A nanobody against a response regulatory domain

The surface this nanobody covers is made of helices and the loops beside them, with acidic side chains and exposed backbone next to small nonpolar patches. It belongs to a response regulatory domain-containing protein from Actinomycetota. All structures and binding effects here are inferred by computation, not measured.

Target sequence: MATILLAGVDVFFRGKLEGLLPGHHLITADNIDPPDLVICDVSRIEPEEVADAYPDVPILGFTNHTDTAGLRRAHTAGFDQVIAKSAIDDRAKELVDQLLASVD

Starting nanobody: QVQLVESGGGMVQPGGSLRLSCAASGFTFSEAVMSWVRRAPGKGPEWVSTIRRSEKLKNYADSVKGRFTISRDNAKNTLYLQMNSLKPEDTALYYCAAYDRSTGQDHWGQGTQVTVSS

In silico complex, binder last:
């Protein structure tokens, strides 16, 4: 069980992620202890802002569509994975498990 | 004066290996997010790999997973890219890039050429 911070994620995608990640504790507000992972909607938050705030925490980003410049910008700012919103249903659980294992 | 100087490029046959290095100075290397980005002839820049200050947080483009390994040596202020099982489509100018968290600025090297051909 891990604590996962949702950054810039709207209520529709929150509900989707809660259904996909039932073994984890999803939070939407900062707290004193860092989360184990951040999931970020890069279309709503600057990637540098999230990466700067969580320099040692794995970050999974998602966006509306494939944008190679935007993908590169998120990765070079420090995002560990970035996927299309359409891939969330198929990929989110697998990627979360992979990212949590890479730190642990 | 920030400097990033790539080296280790060259010509190799398909299936060969190369190790790229990037010597860094003028910023706090150990805090930076370090990346390799490549530009093939006639194409835009393509992200290859990133390693964060925690060396365990590293990731790769799908096209290079399993063949390339990024690493860093903070004592030597040096970033590395081990490239194995090279293919002709890996031919590109490879850039070292640094995201310096303390200034919010990106820094880029001049690039080192990798050419994979028979």
């Amino acid at each position: 069980m891990a604590t996962i911070l949702l950054a810039g994620v709207d209520v529709f995608f929150r509900g989707k992620l809660e259904g996909l990640l039932p073994g984890h504790h999803l939070i939407t507000a900062d707290n004193i202890d860092p989360p184990d992972l951040v999931i970020c909607d890069v279309s709503r938050i600057e990637p540098e802002e999230v990466a700067d705030a969580y320099p040692d925490v794995p970050i999974l980003g998602f966006t509306n569509h494939t944008d190679t410049a935007g993908l590169r910008r998120a990765h070079t700012a420090g995002f560990d994975q970035v996927i299309a919103k359409s891939a969330i249903d198929d990929r989110a659980k697998e990627l979360v498990d992979q990212l949590l294992a890479s730190v642990d | 004066q920030v400097q990033l100087v790539e080296s280790g490029g060259g010509m190799v046959q398909p299936g060969g290996s190369l190790r790229l290095s990037c010597a860094a100075s003028g910023f706090t290397f150990s805090e930076a997010v370090m990346s390799w980005v490549r530009r093939a002839p006639g194409k835009g820049p393509e992200w290859v790999s990133t390693i964060r200050r925690s060396e365990k947080l590293k990731n790769y483009a799908d096209s290079v997973k399993g063949r390339f390994t990024i690493s860093r040596d903070n004592a030597k202020n040096t970033l590395y890219l081990q490239m194995n099982s090279l293919k002709p489509e890996d031919t590109a100018l490879y850039y070292c890039a640094a995201y310096d968290r303390s200034t919010g600025q990106d820094h880029w090297g001049q690039g080192t050429q990798v050419t994979v051909s028979s």

Numbering runs sequentially along each chain, not by an antibody scheme. Initially, CDR2 lies across the target loops around D56 and D80, CDR3 meets the helix carrying E48 and D52, and CDR1 and the framework cover the stretch from R72 to G78. Each step edits the template, meaning the best design so far.

The first step pairs V33I in CDR1 with Y99N in CDR3, and the modelled interaction gets much weaker. Valine rested on target A77 and G78, while tyrosine lay against E48, D52 and A77 and hydrogen-bonded to D52. The variant has no reliable placement, and neither edit can be blamed alone.

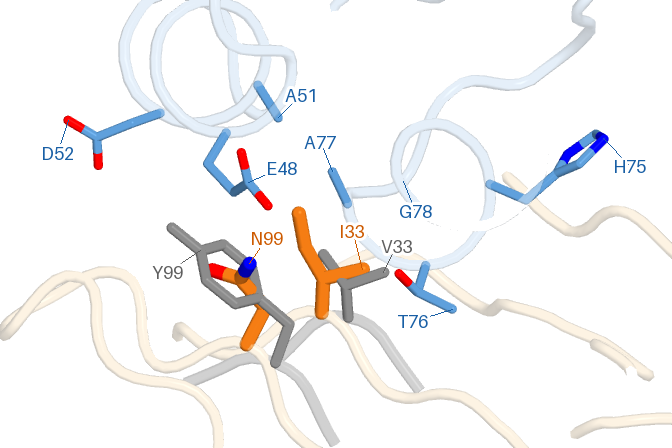
V33I and Y99N near target E48, D52, A77 and G78, with old side chains gray, new ones orange and target residues blue. These views use one predicted model apiece and draw its polar contacts as dashes; the text counts only contacts that most of the models share.

With N59Q in CDR2, the design is far less likely to bind, by the model. Asparagine hydrogen-bonded to the backbone of target F79 and D80. Glutamine's extra methylene may push the amide out of register, though its pose is too uncertain to tell.

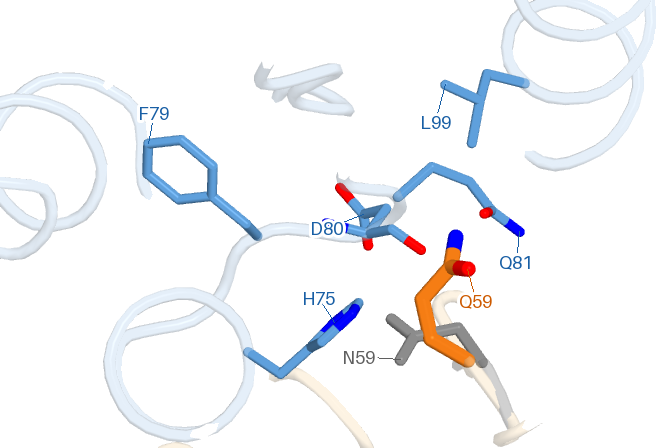
N59Q laid onto the earlier design's pose, near target F79, D80 and Q81.

Y99K weakens the modelled interaction sharply. Lysine might seem suited to target E48 and D52, but no dependable complex emerges. Positive charge apparently cannot replace tyrosine's broad ring and hydroxyl.

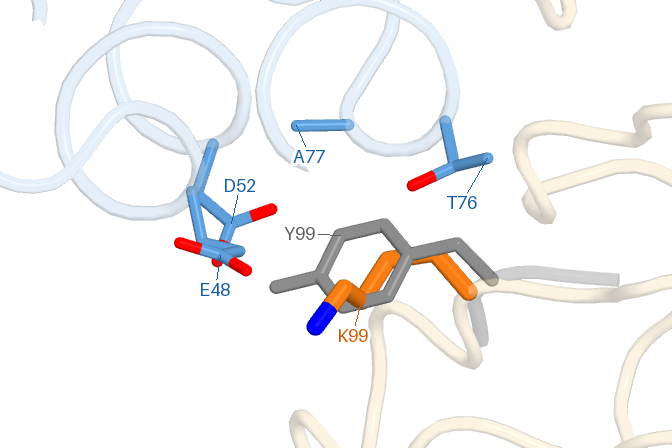
Y99K beside target E48, D52 and A77.

R52K in CDR2 makes the modelled interaction much stronger. Lysine keeps the salt bridge to target D80 and the backbone hydrogen bonds to V57 and G78, giving up those to Y54 and P55. Binder R101 also gains contact with target D52. The slimmer side chain may let the neighbouring loops settle better in this template. K52 is carried forward.

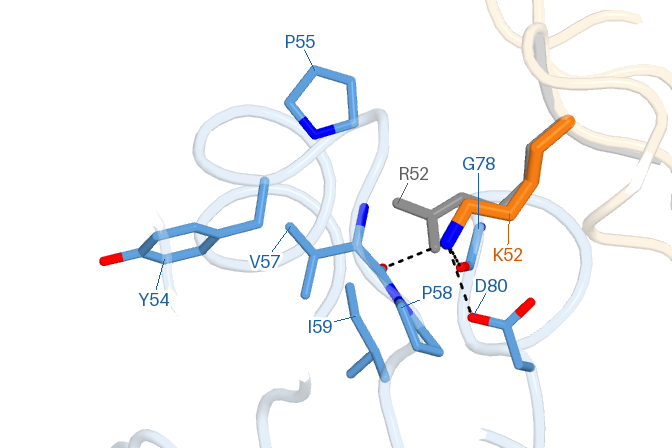
R52K among target Y54, P55, V57, G78 and D80.

R101H in CDR3 leaves the design less likely to bind, by the model. Arginine touched target D52 and P55 and hydrogen-bonded to the D52 backbone. Histidine bonds to the D52 side chain instead and adds contact with A51, so the contacts do not readily explain the decline.

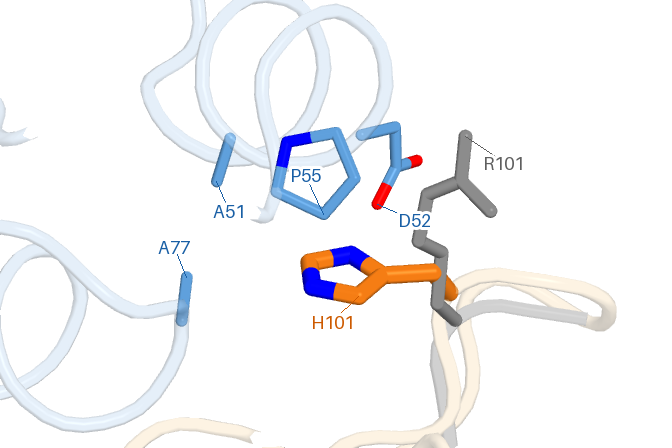
R101H beside target A51, D52 and P55.

After L57F in CDR2, the modelled interaction is far weaker. In the current template, leucine sits against target D56 and V103. A rigid ring may fit poorly there, but the variant cannot be placed with confidence.

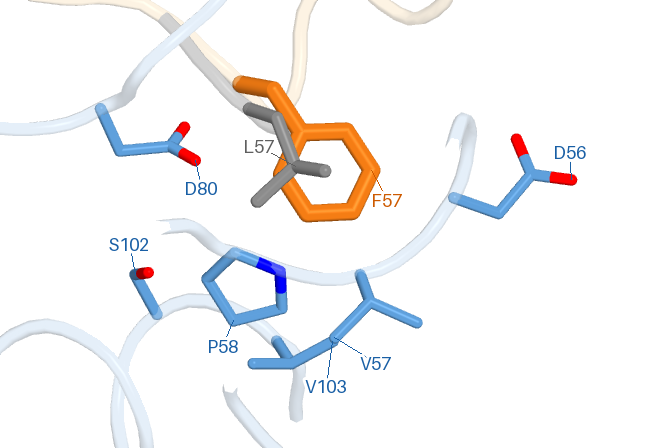
L57F near target D56, P58 and V103.

The next step combines V33T in CDR1 with D106H in CDR3, and the modelled interaction gets stronger. Threonine only grazes target H75 through G78, where valine had firmer contact. Aspartate had no steady partner, whereas histidine hydrogen-bonds to target E48 and rests on T76 and A77. These contacts, and the removal of negative charge near an acidic helix, plausibly help, though neither edit is tested alone. Both enter the template.

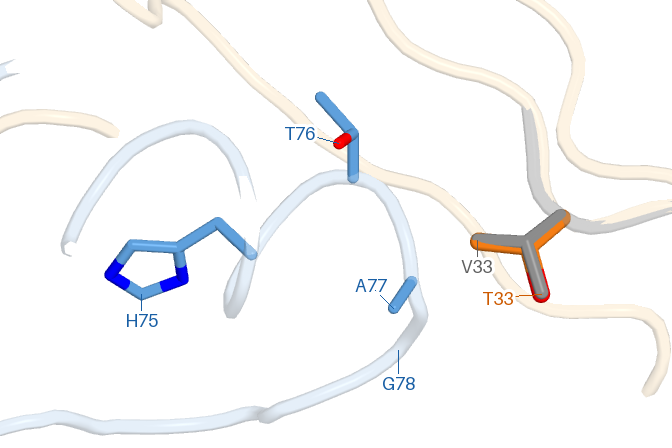
V33T beside target H75, T76, A77 and G78.

The reversal K52R leaves the modelled interaction essentially unchanged. Arginine regains the backbone bonds to target Y54 and P55, while binder N59 loses a hydrogen bond to D80. Lysine's earlier advantage therefore seems to depend on the surrounding sequence. The template keeps K52.

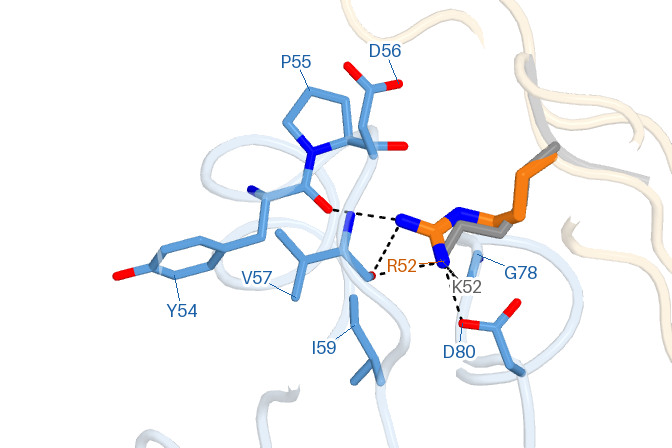
K52R among target Y54, P55, V57, G78 and D80.

By the model, K52W makes binding far less likely. Tryptophan cannot reproduce lysine's salt bridge to target D80 and is probably too bulky for the space by V57 and G78. No trustworthy pose results.

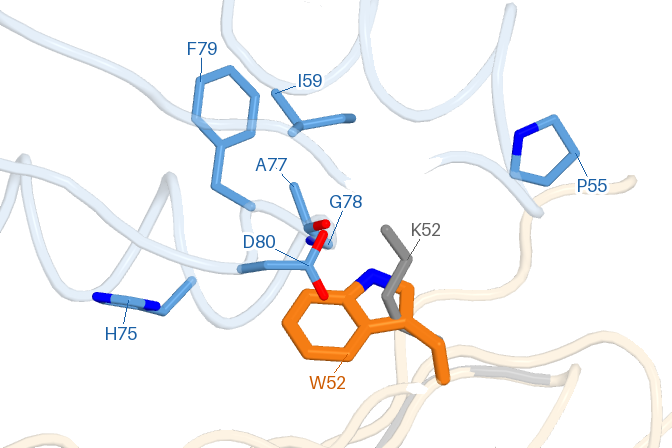
K52W laid onto the earlier design's pose, near target P55, G78 and D80.

S35H in CDR1 greatly weakens the modelled interaction. The small serine sits against target T76, where an imidazole ring may not have room. The variant's position on the target is unresolved.

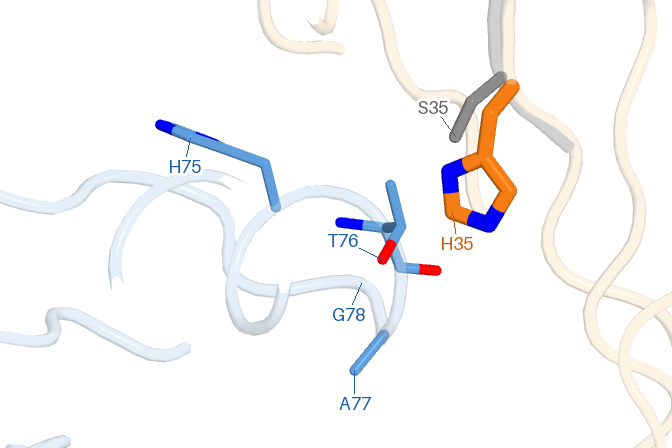
S35H near target H75, T76 and A77.

Together, T50S and L57D in CDR2 make the design less likely to bind, by the model. Serine preserves the hydrogen bond to the backbone of target H75, but aspartate loses leucine's contacts with D56 and V103. Nearby, binder K52 loses its bond to target V57, R53 its contact with P55, and N59 a bond to D80. Repulsion from the acidic surface could be shifting CDR2, although T50S may contribute.

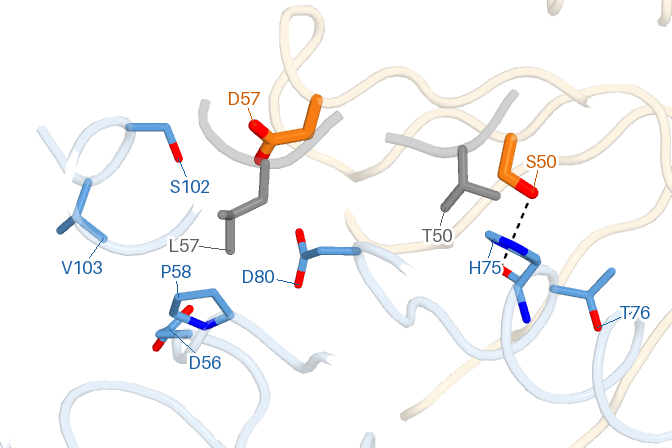
T50S and L57D near target D56, H75, D80 and V103.

With Y99T, the modelled interaction becomes much weaker. Threonine retains a hydroxyl but is probably too short to span target E48, D52 and A77 as tyrosine does. As with the other replacements here, the pose is uncertain.

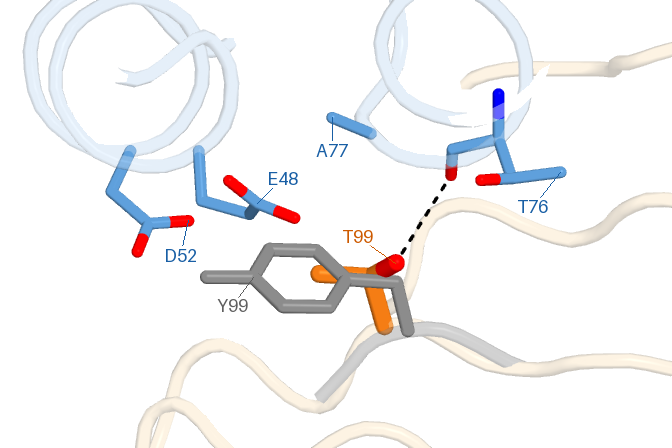
Y99T beside target E48, D52 and A77.

N59Y is far less likely to bind than the template, by the model. Asparagine now hydrogen-bonds to both the backbone and side chain of target D80. Tyrosine still leans on D80 but makes neither bond, suggesting that contact alone is insufficient.

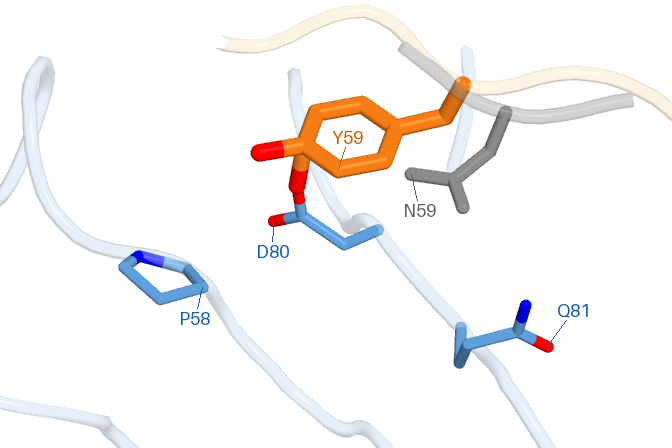
N59Y beside target P58, D80 and Q81.

L57I brings a large drop in the strength of the modelled interaction. Isoleucine leaves target D56 and V103 and merely brushes D80. Binder K52 loses its bond to target V57, R53 its contact with P55, and H106 its contact with A77. Since the two side chains are equal in size and both nonpolar, the branching pattern appears to matter.

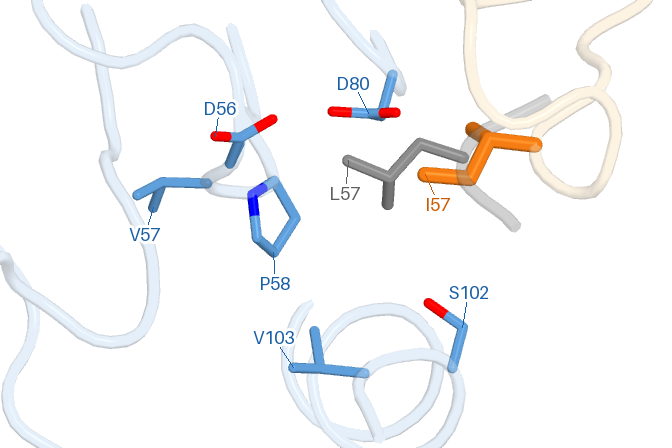
L57I near target D56, D80 and V103.

Pairing R53V with N59R in CDR2 makes the modelled interaction much weaker. Valine gives up the salt bridge to target D56 and the contact with P55. The new arginine forms a salt bridge with D80 in place of asparagine's hydrogen bonds. Binder K52, L57 and H106 also lose contacts, so the cost seems widely spread and cannot be assigned to one edit.

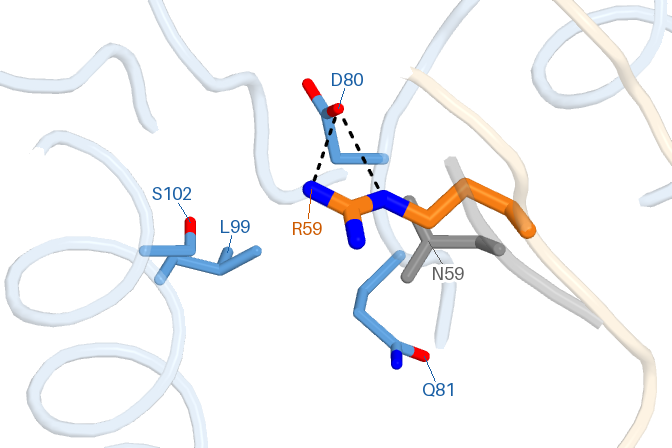
N59R near target D80, Q81, L99 and S102.

R101Y lowers the likelihood of binding, by the model. Tyrosine lies against target A51, D52 and P55 but lacks arginine's hydrogen bond to the D52 backbone. The added ring contact apparently does not make up for losing a polar link.

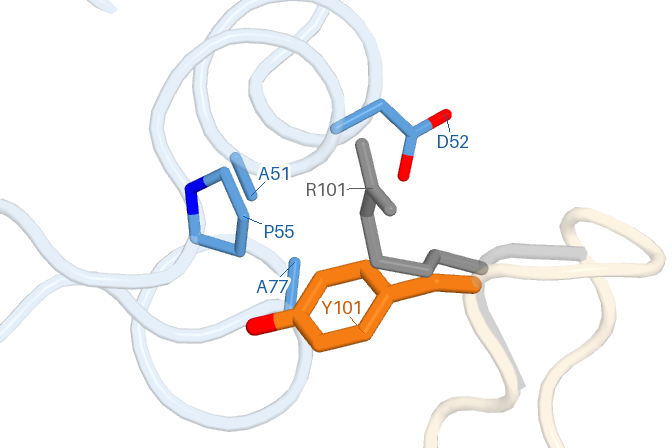
R101Y beside target A51, D52 and P55.

After S54T in CDR2, the modelled interaction is about the same. Threonine turns a glancing contact with target D56 into a fuller one, without evident benefit. Serine stays.

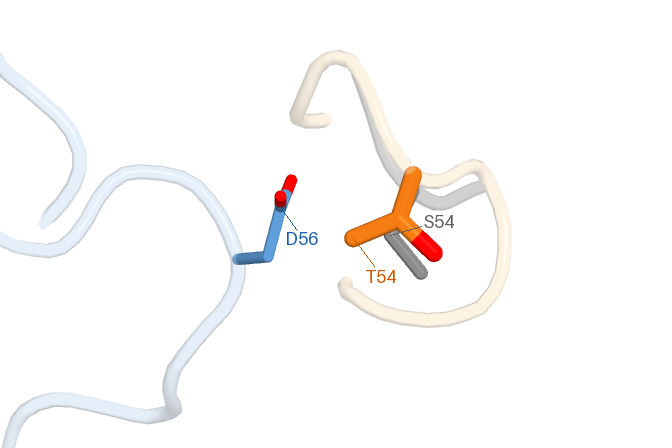
S54T beside target D56.

R101H is tried again, now on the template carrying T33 and H106, and the modelled interaction gets stronger. Histidine trades the bond to the backbone of target D52 for one to its side chain, gains A51 and leaves P55. These contacts resemble those of the earlier attempt, so the different outcome probably reflects the changed residues at 33 and 106, though how is unclear. H101 joins the template.

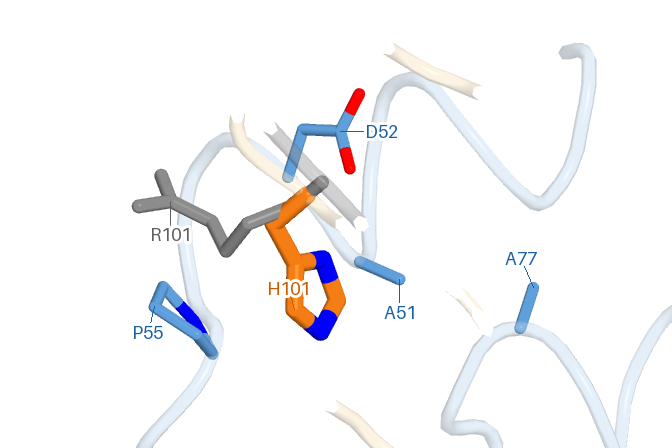
R101H near target A51, D52, P55 and A77.

K52H makes the design far less likely to bind, by the model. Histidine is shorter than lysine and mostly neutral, so it probably cannot pair with target D80 while reaching the backbone of V57 and G78. No convincing arrangement is found.

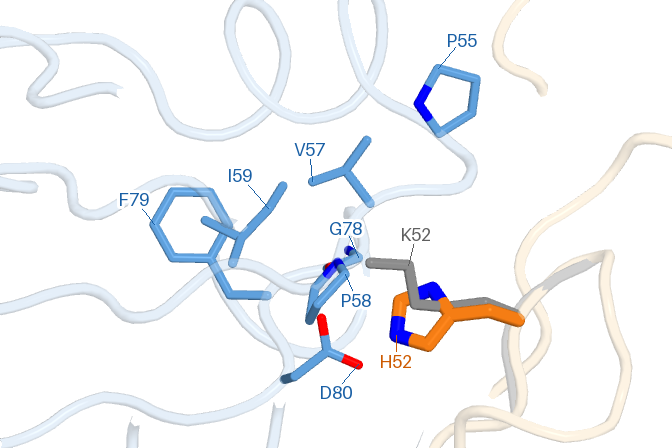
K52H laid onto the earlier design's pose, near target V57, G78 and D80.

The best design overall carries V33T, R52K, R101H and D106H. By the model, it is far more likely to bind than the starting nanobody, and its interface is predicted with confidence.

Final nanobody: QVQLVESGGGMVQPGGSLRLSCAASGFTFSEATMSWVRRAPGKGPEWVSTIKRSEKLKNYADSVKGRFTISRDNAKNTLYLQMNSLKPEDTALYYCAAYDHSTGQHHWGQGTQVTVSS

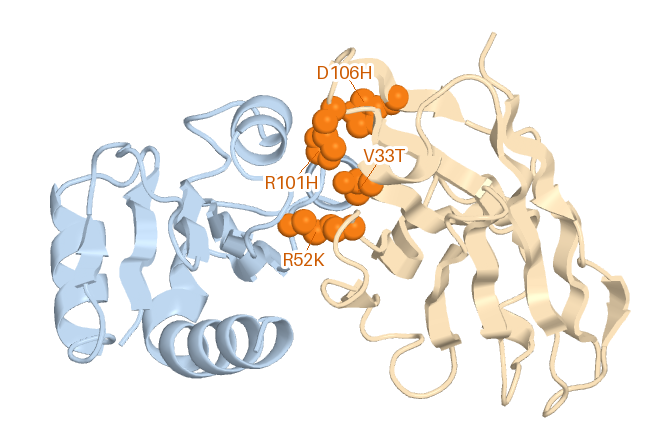
The whole final complex, with the target pale blue, the binder pale orange and side chains that differ from the start as orange spheres.

The predictions favor a CDR2 closely matched to the target's acidic loops. Binder position 52 needs a long, positive side chain for target D80 and the nearby backbone, with lysine matching or beating arginine depending on the template. Position 59 favors asparagine's short amide against D80, and position 57 favors leucine, which ends up against target P58 and V103. Binder R53 pairs with target D56 and T50 bonds to the H75 backbone, though neither is edited alone.

Against the helices, the predictions favor tyrosine at binder position 99, spanning target E48, D52 and A77. Histidine at 106, introduced with T33, reaches target E48, and in that setting histidine at 101 suits target D52. The unedited framework residues V37, P45 and W47 cover target R72. The changes to avoid are rings at binder positions 35, 52 and 57, beta branching or probably an acid at 57, larger side chains at 59, tyrosine at 101, and loss of the tyrosine at 99.